# Interface mutations in a 67-residue minibinder against a CheX-like domain from Opitutae

## The starting design and how it sits

The target is a chemotaxis phosphatase CheX-like domain-containing protein from Opitutae, and the sequence used may be one domain of it. The binder is a minibinder of 67 residues. Structures and changes in binding alike are computed here, not measured.

Target sequence: MDNADNPDSGLFAASVGFAGELNGVCYLFISDQFAYYISNRIIDTPIDKPDIDSVRDVCGELANMFAGTFKNALADMGLPSTLTIPTVIQGKRMAISTASTSLQTRYAFEVDSHSIYADLLLAEN

Starting binder sequence: MVETYREVLEELRRLAEEASPEQRIRYEGAIAVLKVFPEVLRGEEATFRLDFDGDGEPDEVFEIRLN

Modelled complex:
Amino acid sequence: MDNADNPDSGLFAASVGFAGELNGVCYLFISDQFAYYISNRIIDTPIDKPDIDSVRDVCGELANMFAGTFKNALADMGLPSTLTIPTVIQGKRMAISTASTSLQTRYAFEVDSHSIYADLLLAEN
Amino acid sequence: MVETYREVLEELRRLAEEASPEQRIRYEGAIAVLKVFPEVLRGEEATFRLDFDGDGEPDEVFEIRLN
Repeated sequence: MDNADNPDSGLFAASVGFAGELNGVCYLFISDQFAYYISNRIIDTPIDKPDIDSVRDVCGELANMFAGTFKNALADMGLPSTLTIPTVIQGKRMAISTASTSLQTRYAFEVDSHSIYADLLLAEN
Repeated sequence: MVETYREVLEELRRLAEEASPEQRIRYEGAIAVLKVFPEVLRGEEATFRLDFDGDGEPDEVFEIRLN
């Protein structure tokens, strides 16, 4: 049972909505530890350690890259859409629970003991 | 079996081209995820799992070297 520390196990959740021929939300869930690790690799400068605001910005940029790449692929399939700006929160035990979602696909990307989850939630037509 | 980033990307593209339109959307999502993280995780080995219906049982699993 990886990280059963439910009260203080933290993660960043970044979301970008899209609307158009398909409507839905793209989510990225990144554990706190992994978010800082990724931020250190992106902020390849010798000046400062990432603070939480910088880490949040990185998480938002990653979600924007995910959603943007997906949006471009959909447009090439004839399904153009418009993206929202990313929303990033930090919390514990964040679940995406909706009975109205017609498609929920999860992509899991694991490095060592760290995980990133990316979810696509498409609205019912 | 460990594959390179490029090999996995090419396989996902092939699967997307052969898929029905509904499944192609899911493969395009996988490609989008894959394109985001290798730049930031270069030099790592990763497991990439695709769960197309969210039931916790992956439909595809790749072991990727991100060099």

The starting design is modelled with two main contact surfaces. Its second helix lies across a greasy face of the target formed by Phe66, Phe70, Leu74 and Met77, with Tyr107 and Phe109 alongside. Binder residues Ile25, Ala32, Val33, Val36 and Phe37 supply most of the nonpolar contact there. Its first strand runs beside the target strand that holds Arg106 to Glu110. Binder residues Thr47, Arg49 and Asp51 form backbone hydrogen bonds with that strand, and the side chain of Arg49 also forms a salt bridge with target Glu110. Beyond the strand, a loop containing Phe52 and Gly54 reaches target residues Gln104 and Thr105. Each mutant below is compared with the template, meaning the best design so far.

## R26K, V33I and E44M

Three mutations arrive together. Arg26, on the helix, packs against target Leu103, and its backbone hydrogen-bonds to Tyr107. Val33, further along the helix, packs on Phe66 and Tyr107. Glu44, at the start of the strand, hydrogen-bonds to Tyr37 and pairs with Arg41, but also sits near the like-charged Asp112. Predicted affinity for the R26K, V33I, E44M variant goes up, and all three mutations enter the template. Ile33 now also reaches Phe109 and Ala118, while Met44 packs on Tyr37 and Val111. Lys26 keeps the backbone bond. A likely reason is the added nonpolar contact, though this mutant cannot divide the credit among the three.

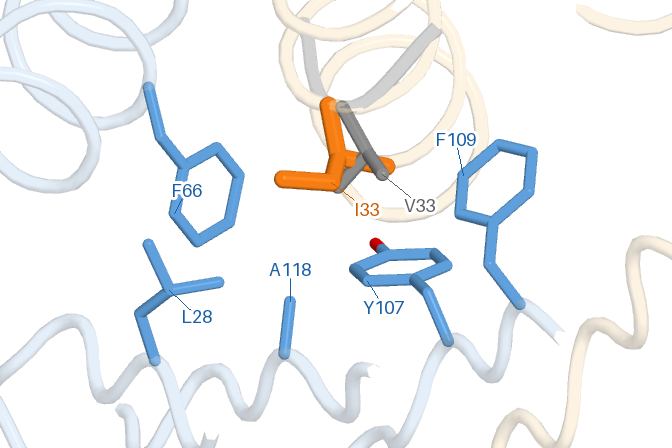
V33I beside target residues Phe66, Tyr107, Phe109 and Ala118, with the old side chain in gray, the new one in orange and the target in blue. Throughout, dashed lines are the polar contacts of just the one model drawn; the text goes by what most predictions agree on, which may be fewer bonds.

## G29Q

Gly29 lies on the helix where it passes close to target residues Phe66, Phe70 and Tyr107, with only slight contact. The mutation puts a long, polar side chain there. What G29Q is predicted to do to binding is weaken it, so the template is unchanged. Gln29 does gain contacts: it packs on Phe66, Thr69, Phe70 and Tyr107, and hydrogen-bonds to Thr69 and to the backbone of Phe70. Meanwhile, binder residues Arg24, Ile25 and Glu28 lose contacts with Met77, Leu22 and Ala73. The side chain is probably too bulky for this close approach, so its own contacts come at its neighbors' expense.

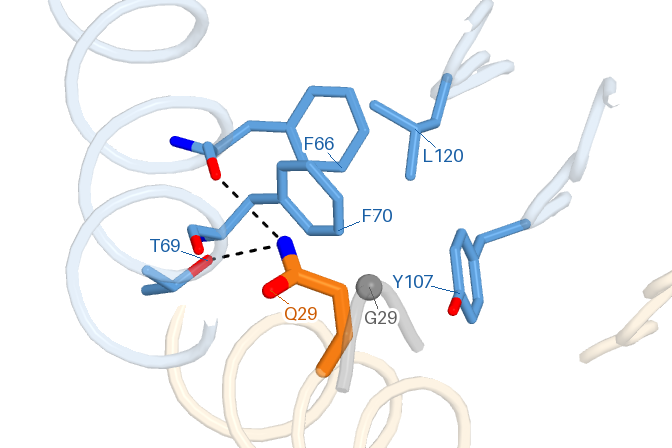
G29Q on the binder helix, near target residues Phe66, Thr69, Phe70 and Tyr107.

## G29A

The same glycine is now replaced by the smallest ordinary side chain, a single methyl group. For the binder carrying G29A, the association with the target is predicted to be disfavored relative to the template, which therefore still has Gly29. Ala29 packs on Phe70 and Tyr107, and binder residues Leu41 and Leu66 gain contact with Phe109, but Ile33 loses its own contact with Phe109. The contact changes are mixed and do not settle the matter. Since a small nonpolar group and a large polar one both fare worse, limited space is the simplest inference.

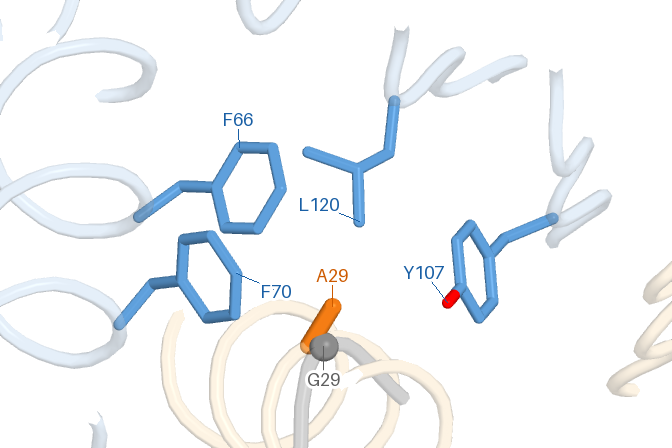
G29A on the binder helix, near target residues Phe66, Phe70 and Tyr107.

## E45Q

Glu45 is on the first strand, at the margin of the interface, only just within reach of target residues Glu110 and Val111. The mutation removes its negative charge and keeps nearly the same size. Predicted affinity for the E45Q variant stays about the same, and the template keeps Glu45. Gln45 sits in the same marginal position. The side chain is probably too remote for its charge to matter much, even with an acidic target residue in the vicinity.

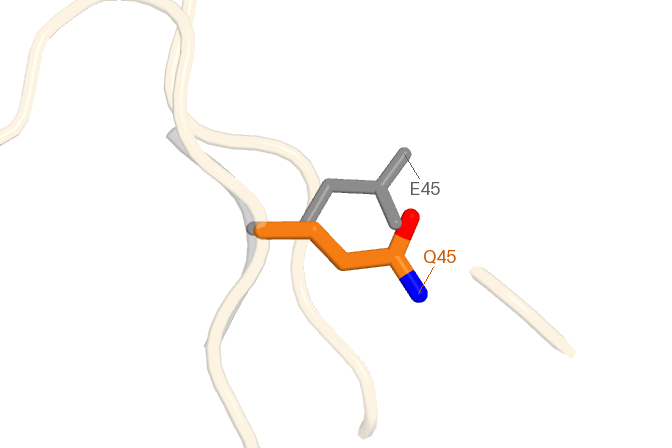
E45Q on the binder's first strand, with no target residue close enough to be drawn.

## D55E

Asp55 lies in the loop after the first strand and has no steady contact with the target. The mutation lengthens the side chain and keeps its charge. What D55E is predicted to do to binding is leave it about as it is, and the template retains Asp55. Glu55 finds no steady partner either, which fits a position outside the interface.

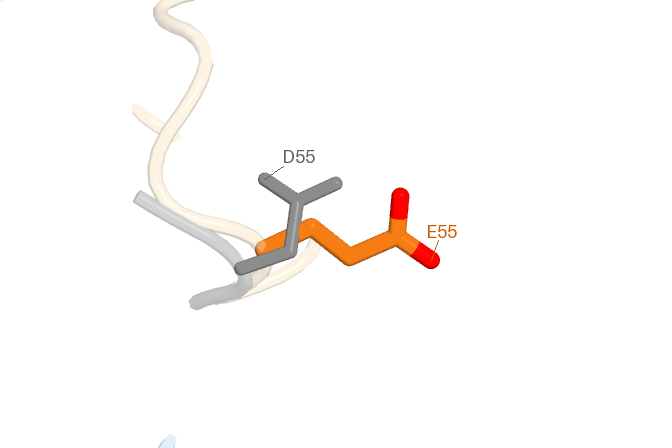
D55E in the binder loop, with no target residue close enough to be drawn.

## L41M, E45Q and R49E

Leu41, near the end of the helix, packs on target Phe34. Glu45 is the marginal strand residue already described. Arg49, mid-strand, shares backbone hydrogen bonds with Ala108 and forms a salt bridge with Glu110. For the binder carrying L41M, E45Q and R49E, the association with the target is predicted to be strongly disfavored relative to the template, which stays as it is. The model gives no reliable placement for this mutant, so its new contacts cannot be read. E45Q alone is close to neutral, which points to L41M, R49E or the combination. Reversing the charge at position 49 would set Glu49 against Glu110, a plausible cause that this mutant does not isolate.

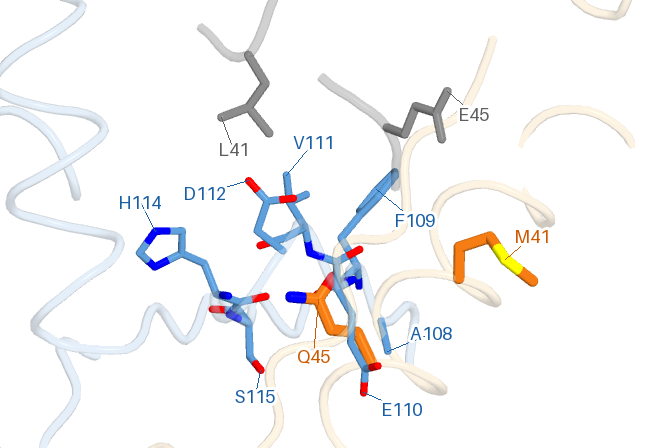
L41M and E45Q laid onto the template's pose, near target residues Phe109, Glu110, Val111 and Asp112.

## R24Q, R42S and T47M

Arg24, early in the helix, packs on target Met77. Arg42, in the loop after the helix, uses its backbone to hydrogen-bond to Arg41. Thr47, on the strand, pairs backbone to backbone with Glu110. Predicted affinity for the R24Q, R42S, T47M variant stays about the same, and none of the three mutations is carried forward. Gln24 still packs on Met77, and both backbone interactions persist. That may be why the set is tolerated: two of these positions contribute mainly through the backbone, which a new side chain need not disturb.

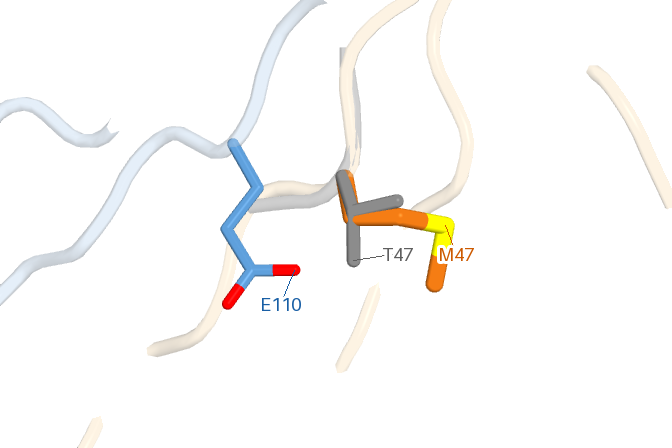
T47M on the binder's first strand, beside target residue Glu110.

## K26R

Lys26 sits on the helix with its backbone hydrogen-bonded to Tyr107. The mutation restores the arginine of the starting design while leaving Ile33 and Met44 in place. What K26R is predicted to do to binding is leave it about as it is, and the template keeps Lys26. Arg26 packs on Leu103 and hydrogen-bonds to Thr105, and the backbone bond remains. Both residues are long and positively charged, so either seems to serve. It also suggests that R26K contributes little to the gain of the first triple mutant.

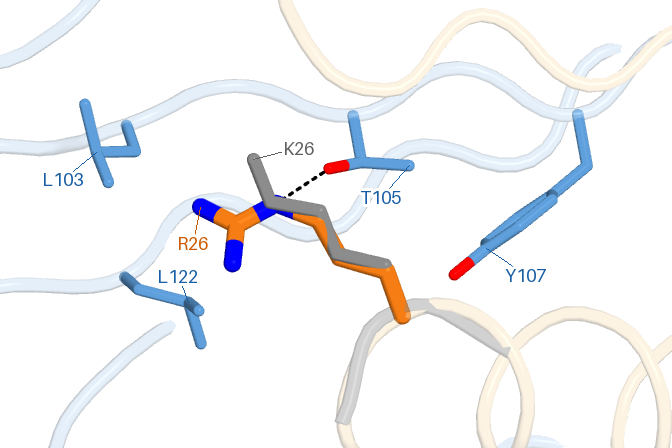
K26R on the binder helix, near target residues Leu103, Thr105 and Tyr107.

## I33L

Ile33 faces the target from the middle of the helix, packing on Phe66, Tyr107, Phe109 and Ala118. The mutation keeps the size and nonpolar character but moves the branch point. For the binder carrying I33L, the association with the target is predicted to be about on par with the template, which keeps Ile33. Leu33 packs on the same four residues, and binder Phe37 gains contact with Leu62. The pocket probably responds more to nonpolar bulk than to its exact shape.

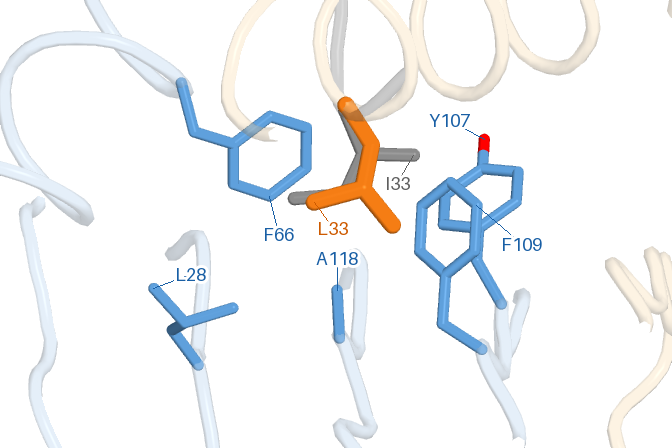
I33L on the binder helix, surrounded by target residues Phe66, Tyr107, Phe109 and Ala118.

## F52L

Phe52 opens the loop after the first strand, and its backbone hydrogen-bonds to target Thr105. The mutation exchanges an aromatic ring for a smaller nonpolar side chain. Predicted affinity for the F52L variant stays about the same, and the template keeps Phe52. Leu52 makes the same backbone bond. In this template, the ring adds no recorded side-chain contact, so its loss probably costs little.

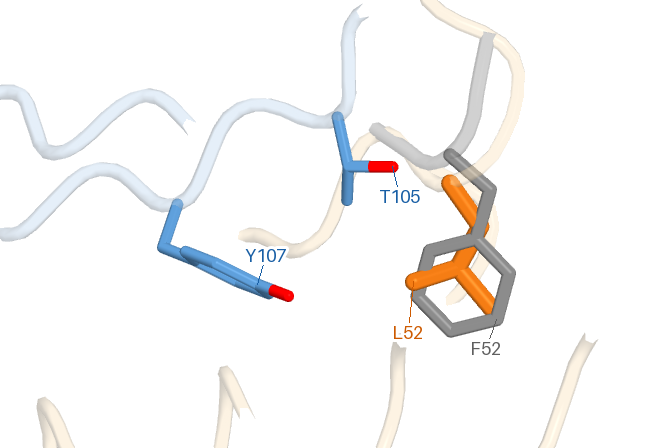
F52L at the start of the binder loop, near target residues Thr105 and Tyr107.

## G54Y

Gly54, in the same loop, has only slight contact with target Gln104. The mutation introduces a large aromatic side chain with a hydroxyl group. What G54Y is predicted to do to binding is strengthen it, and Tyr54 joins the template. The new side chain packs on Gln104 and Arg106, while binder Ile25 gives up its contact with Leu22. The likely gain is a broad aromatic surface covering target residues that glycine leaves exposed.

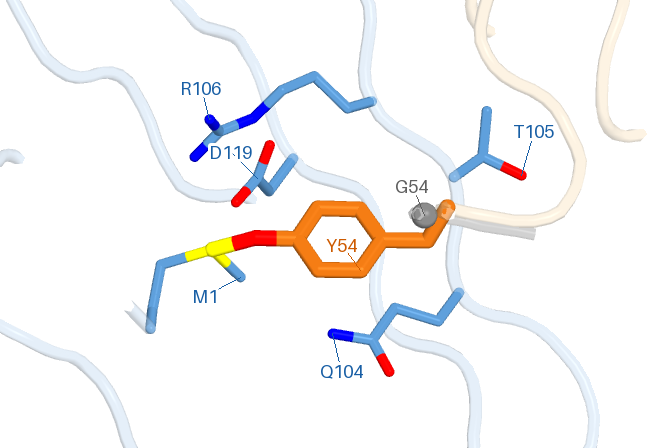
G54Y in the binder loop, near target residues Gln104, Thr105, Arg106 and Asp119.

## K26D

Lys26 now packs on Leu103 as well as making its backbone bond to Tyr107. The mutation replaces it with a short side chain of opposite charge. For the binder carrying K26D, the association with the target is predicted to be disfavored relative to the template, where Lys26 stays. Asp26 hydrogen-bonds to Thr105 and keeps the backbone bond, but the packing on Leu103 is gone. A short acidic group probably cannot replace the nonpolar stretch of lysine's chain.

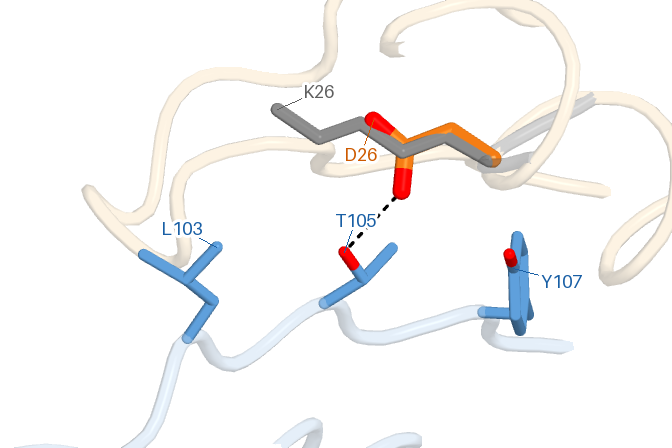
K26D on the binder helix, near target residues Leu103, Thr105 and Tyr107.

## L50Q

Leu50, on the first strand, packs on target Tyr107. The mutation keeps a fairly similar length but makes the side chain polar. Predicted affinity for the L50Q variant goes down sharply, and the template keeps Leu50. No trustworthy pose emerges for this mutant, so there are no new contacts to interpret. Placing a polar amide where a nonpolar side chain meets an aromatic ring is a probable cause.

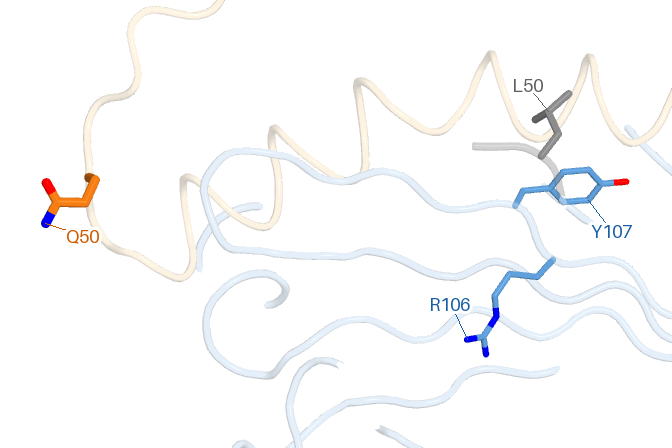
L50Q laid onto the template's pose, near target residues Arg106 and Tyr107.

## P21M

Pro21, at the beginning of the helix, only grazes target Met77. The mutation offers a longer, flexible nonpolar side chain. What P21M is predicted to do to binding is leave it about as it is, and the template retains Pro21. Met21 packs on Met77, but binder Ile25 loses its contact with that same residue while gaining Leu22. The new contact appears largely to replace an existing one.

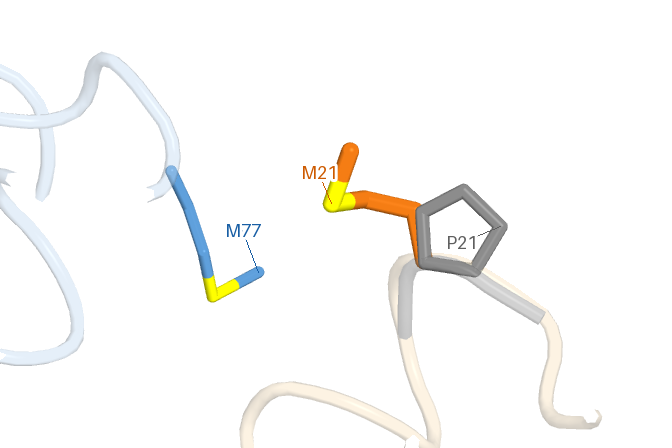
P21M at the start of the binder helix, beside target residue Met77.

## F52L with Tyr54 in place

This mutation returns in a template that now carries Tyr54. Here Phe52 packs on Thr105 in addition to its backbone bond there. For the binder carrying F52L, the association with the target is predicted to be favored over the template, and Leu52 is carried forward. Leu52 itself has only slight contact with Gln104, Thr105 and Tyr107. The gains lie elsewhere: binder Ile25 reaches Leu79 and Leu103, and Lys26 packs on Thr105. The smaller side chain may ease crowding beside Tyr54, but the contacts do not prove it.

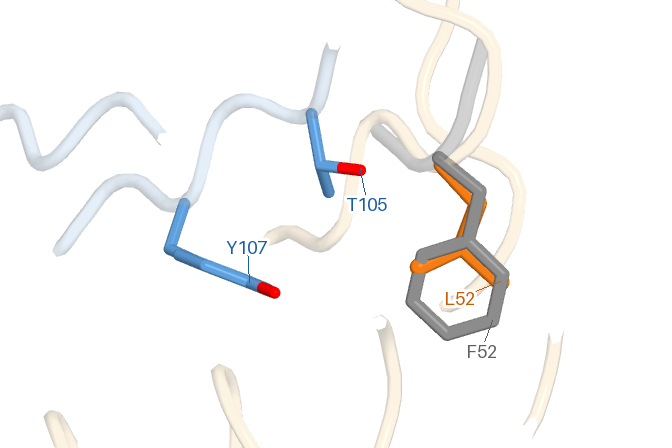
F52L in the template carrying Tyr54, near target residues Thr105 and Tyr107.

## A46H, L50F and D51E

All three residues are on the first strand. Ala46 lightly touches Phe109, Glu110 and Val111; Leu50 packs on Tyr107; Asp51 packs on Arg106 and pairs with it backbone to backbone. Predicted affinity for the A46H, L50F, D51E variant goes down sharply, and the template is unchanged. His46 packs on Val111 and Phe50 still packs on Tyr107, but Glu51 loses the backbone pairing and nearly all contact with Arg106. Helix residues Ile25 and Lys26 lose contacts too. The lost pairing is a reasonable suspect, but the three mutations are not separated.

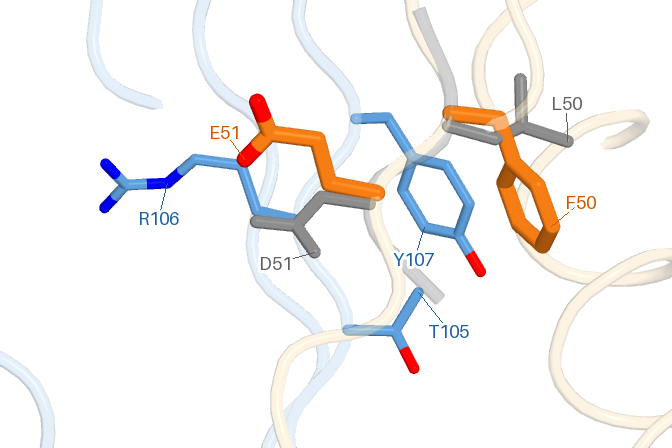
L50F and D51E on the binder's first strand, near target residues Thr105, Arg106 and Tyr107.

## M44Y

Met44, at the start of the strand, packs on target Tyr37 and Val111. The mutation brings in an aromatic ring with a hydroxyl group. What M44Y is predicted to do to binding is leave it about as it is, so Met44 stays. Tyr44 hydrogen-bonds to Tyr37 and packs on Val111 and Asp112. The new polar contact probably does no more than offset the lost methionine packing.

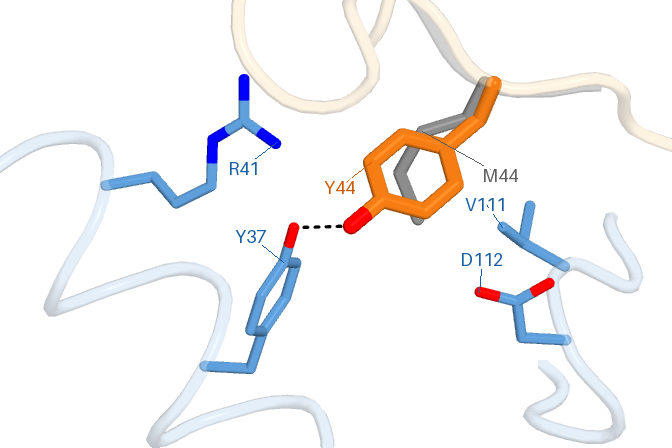
M44Y on the binder's first strand, near target residues Tyr37, Arg41, Val111 and Asp112.

## The final design

The best design overall carries R26K, V33I, E44M, F52L and G54Y, and its predicted binding is far stronger than that of the starting design.

Final binder sequence: MVETYREVLEELRRLAEEASPEQRIKYEGAIAILKVFPEVLRGMEATFRLDLDYDGEPDEVFEIRLN

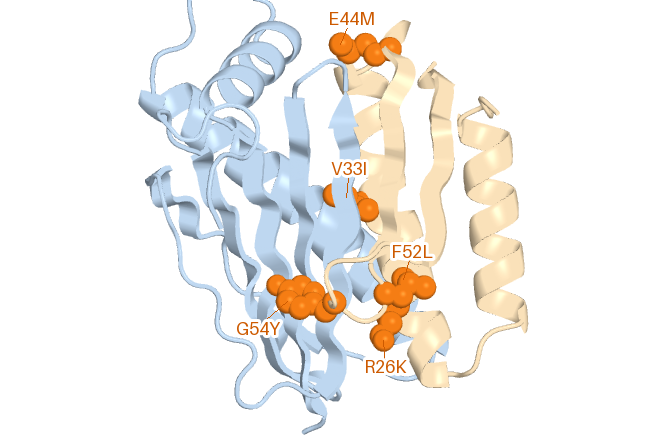
The whole final complex, with the target in pale blue, the binder in pale orange and the side chains that differ from the start as orange spheres.

## What this target wants from a binder

The predictions favor a nonpolar helix face against Phe66, Phe70, Tyr107 and Phe109. Position 33 suits a branched nonpolar side chain, with isoleucine and leucine nearly equivalent. Position 29 is best left as glycine, since both replacements are disfavored. Position 26 accepts lysine or arginine but not aspartate.

On the strand, leucine at position 50 is favored over glutamine; phenylalanine is seen only within a poor triple mutant, so its own effect is unknown. Keeping Arg49 opposite Glu110 and Asp51 paired with Arg106 is the cautious choice, although neither has been tested alone. Position 44 accepts methionine or tyrosine.

In the loop, a large aromatic residue at position 54 is favored. In the final model, Tyr54 packs against Thr98, Gln104, Thr105, Arg106, Asp119 and Leu121, and hydrogen-bonds to Asp119. Leucine at position 52 helps only once Tyr54 is present, so a mutation that is neutral in one template can merit another trial in a later one. Positions 45 and 55 have little influence on their own. Above all, new contacts are no guarantee of stronger predicted binding when neighboring residues lose theirs.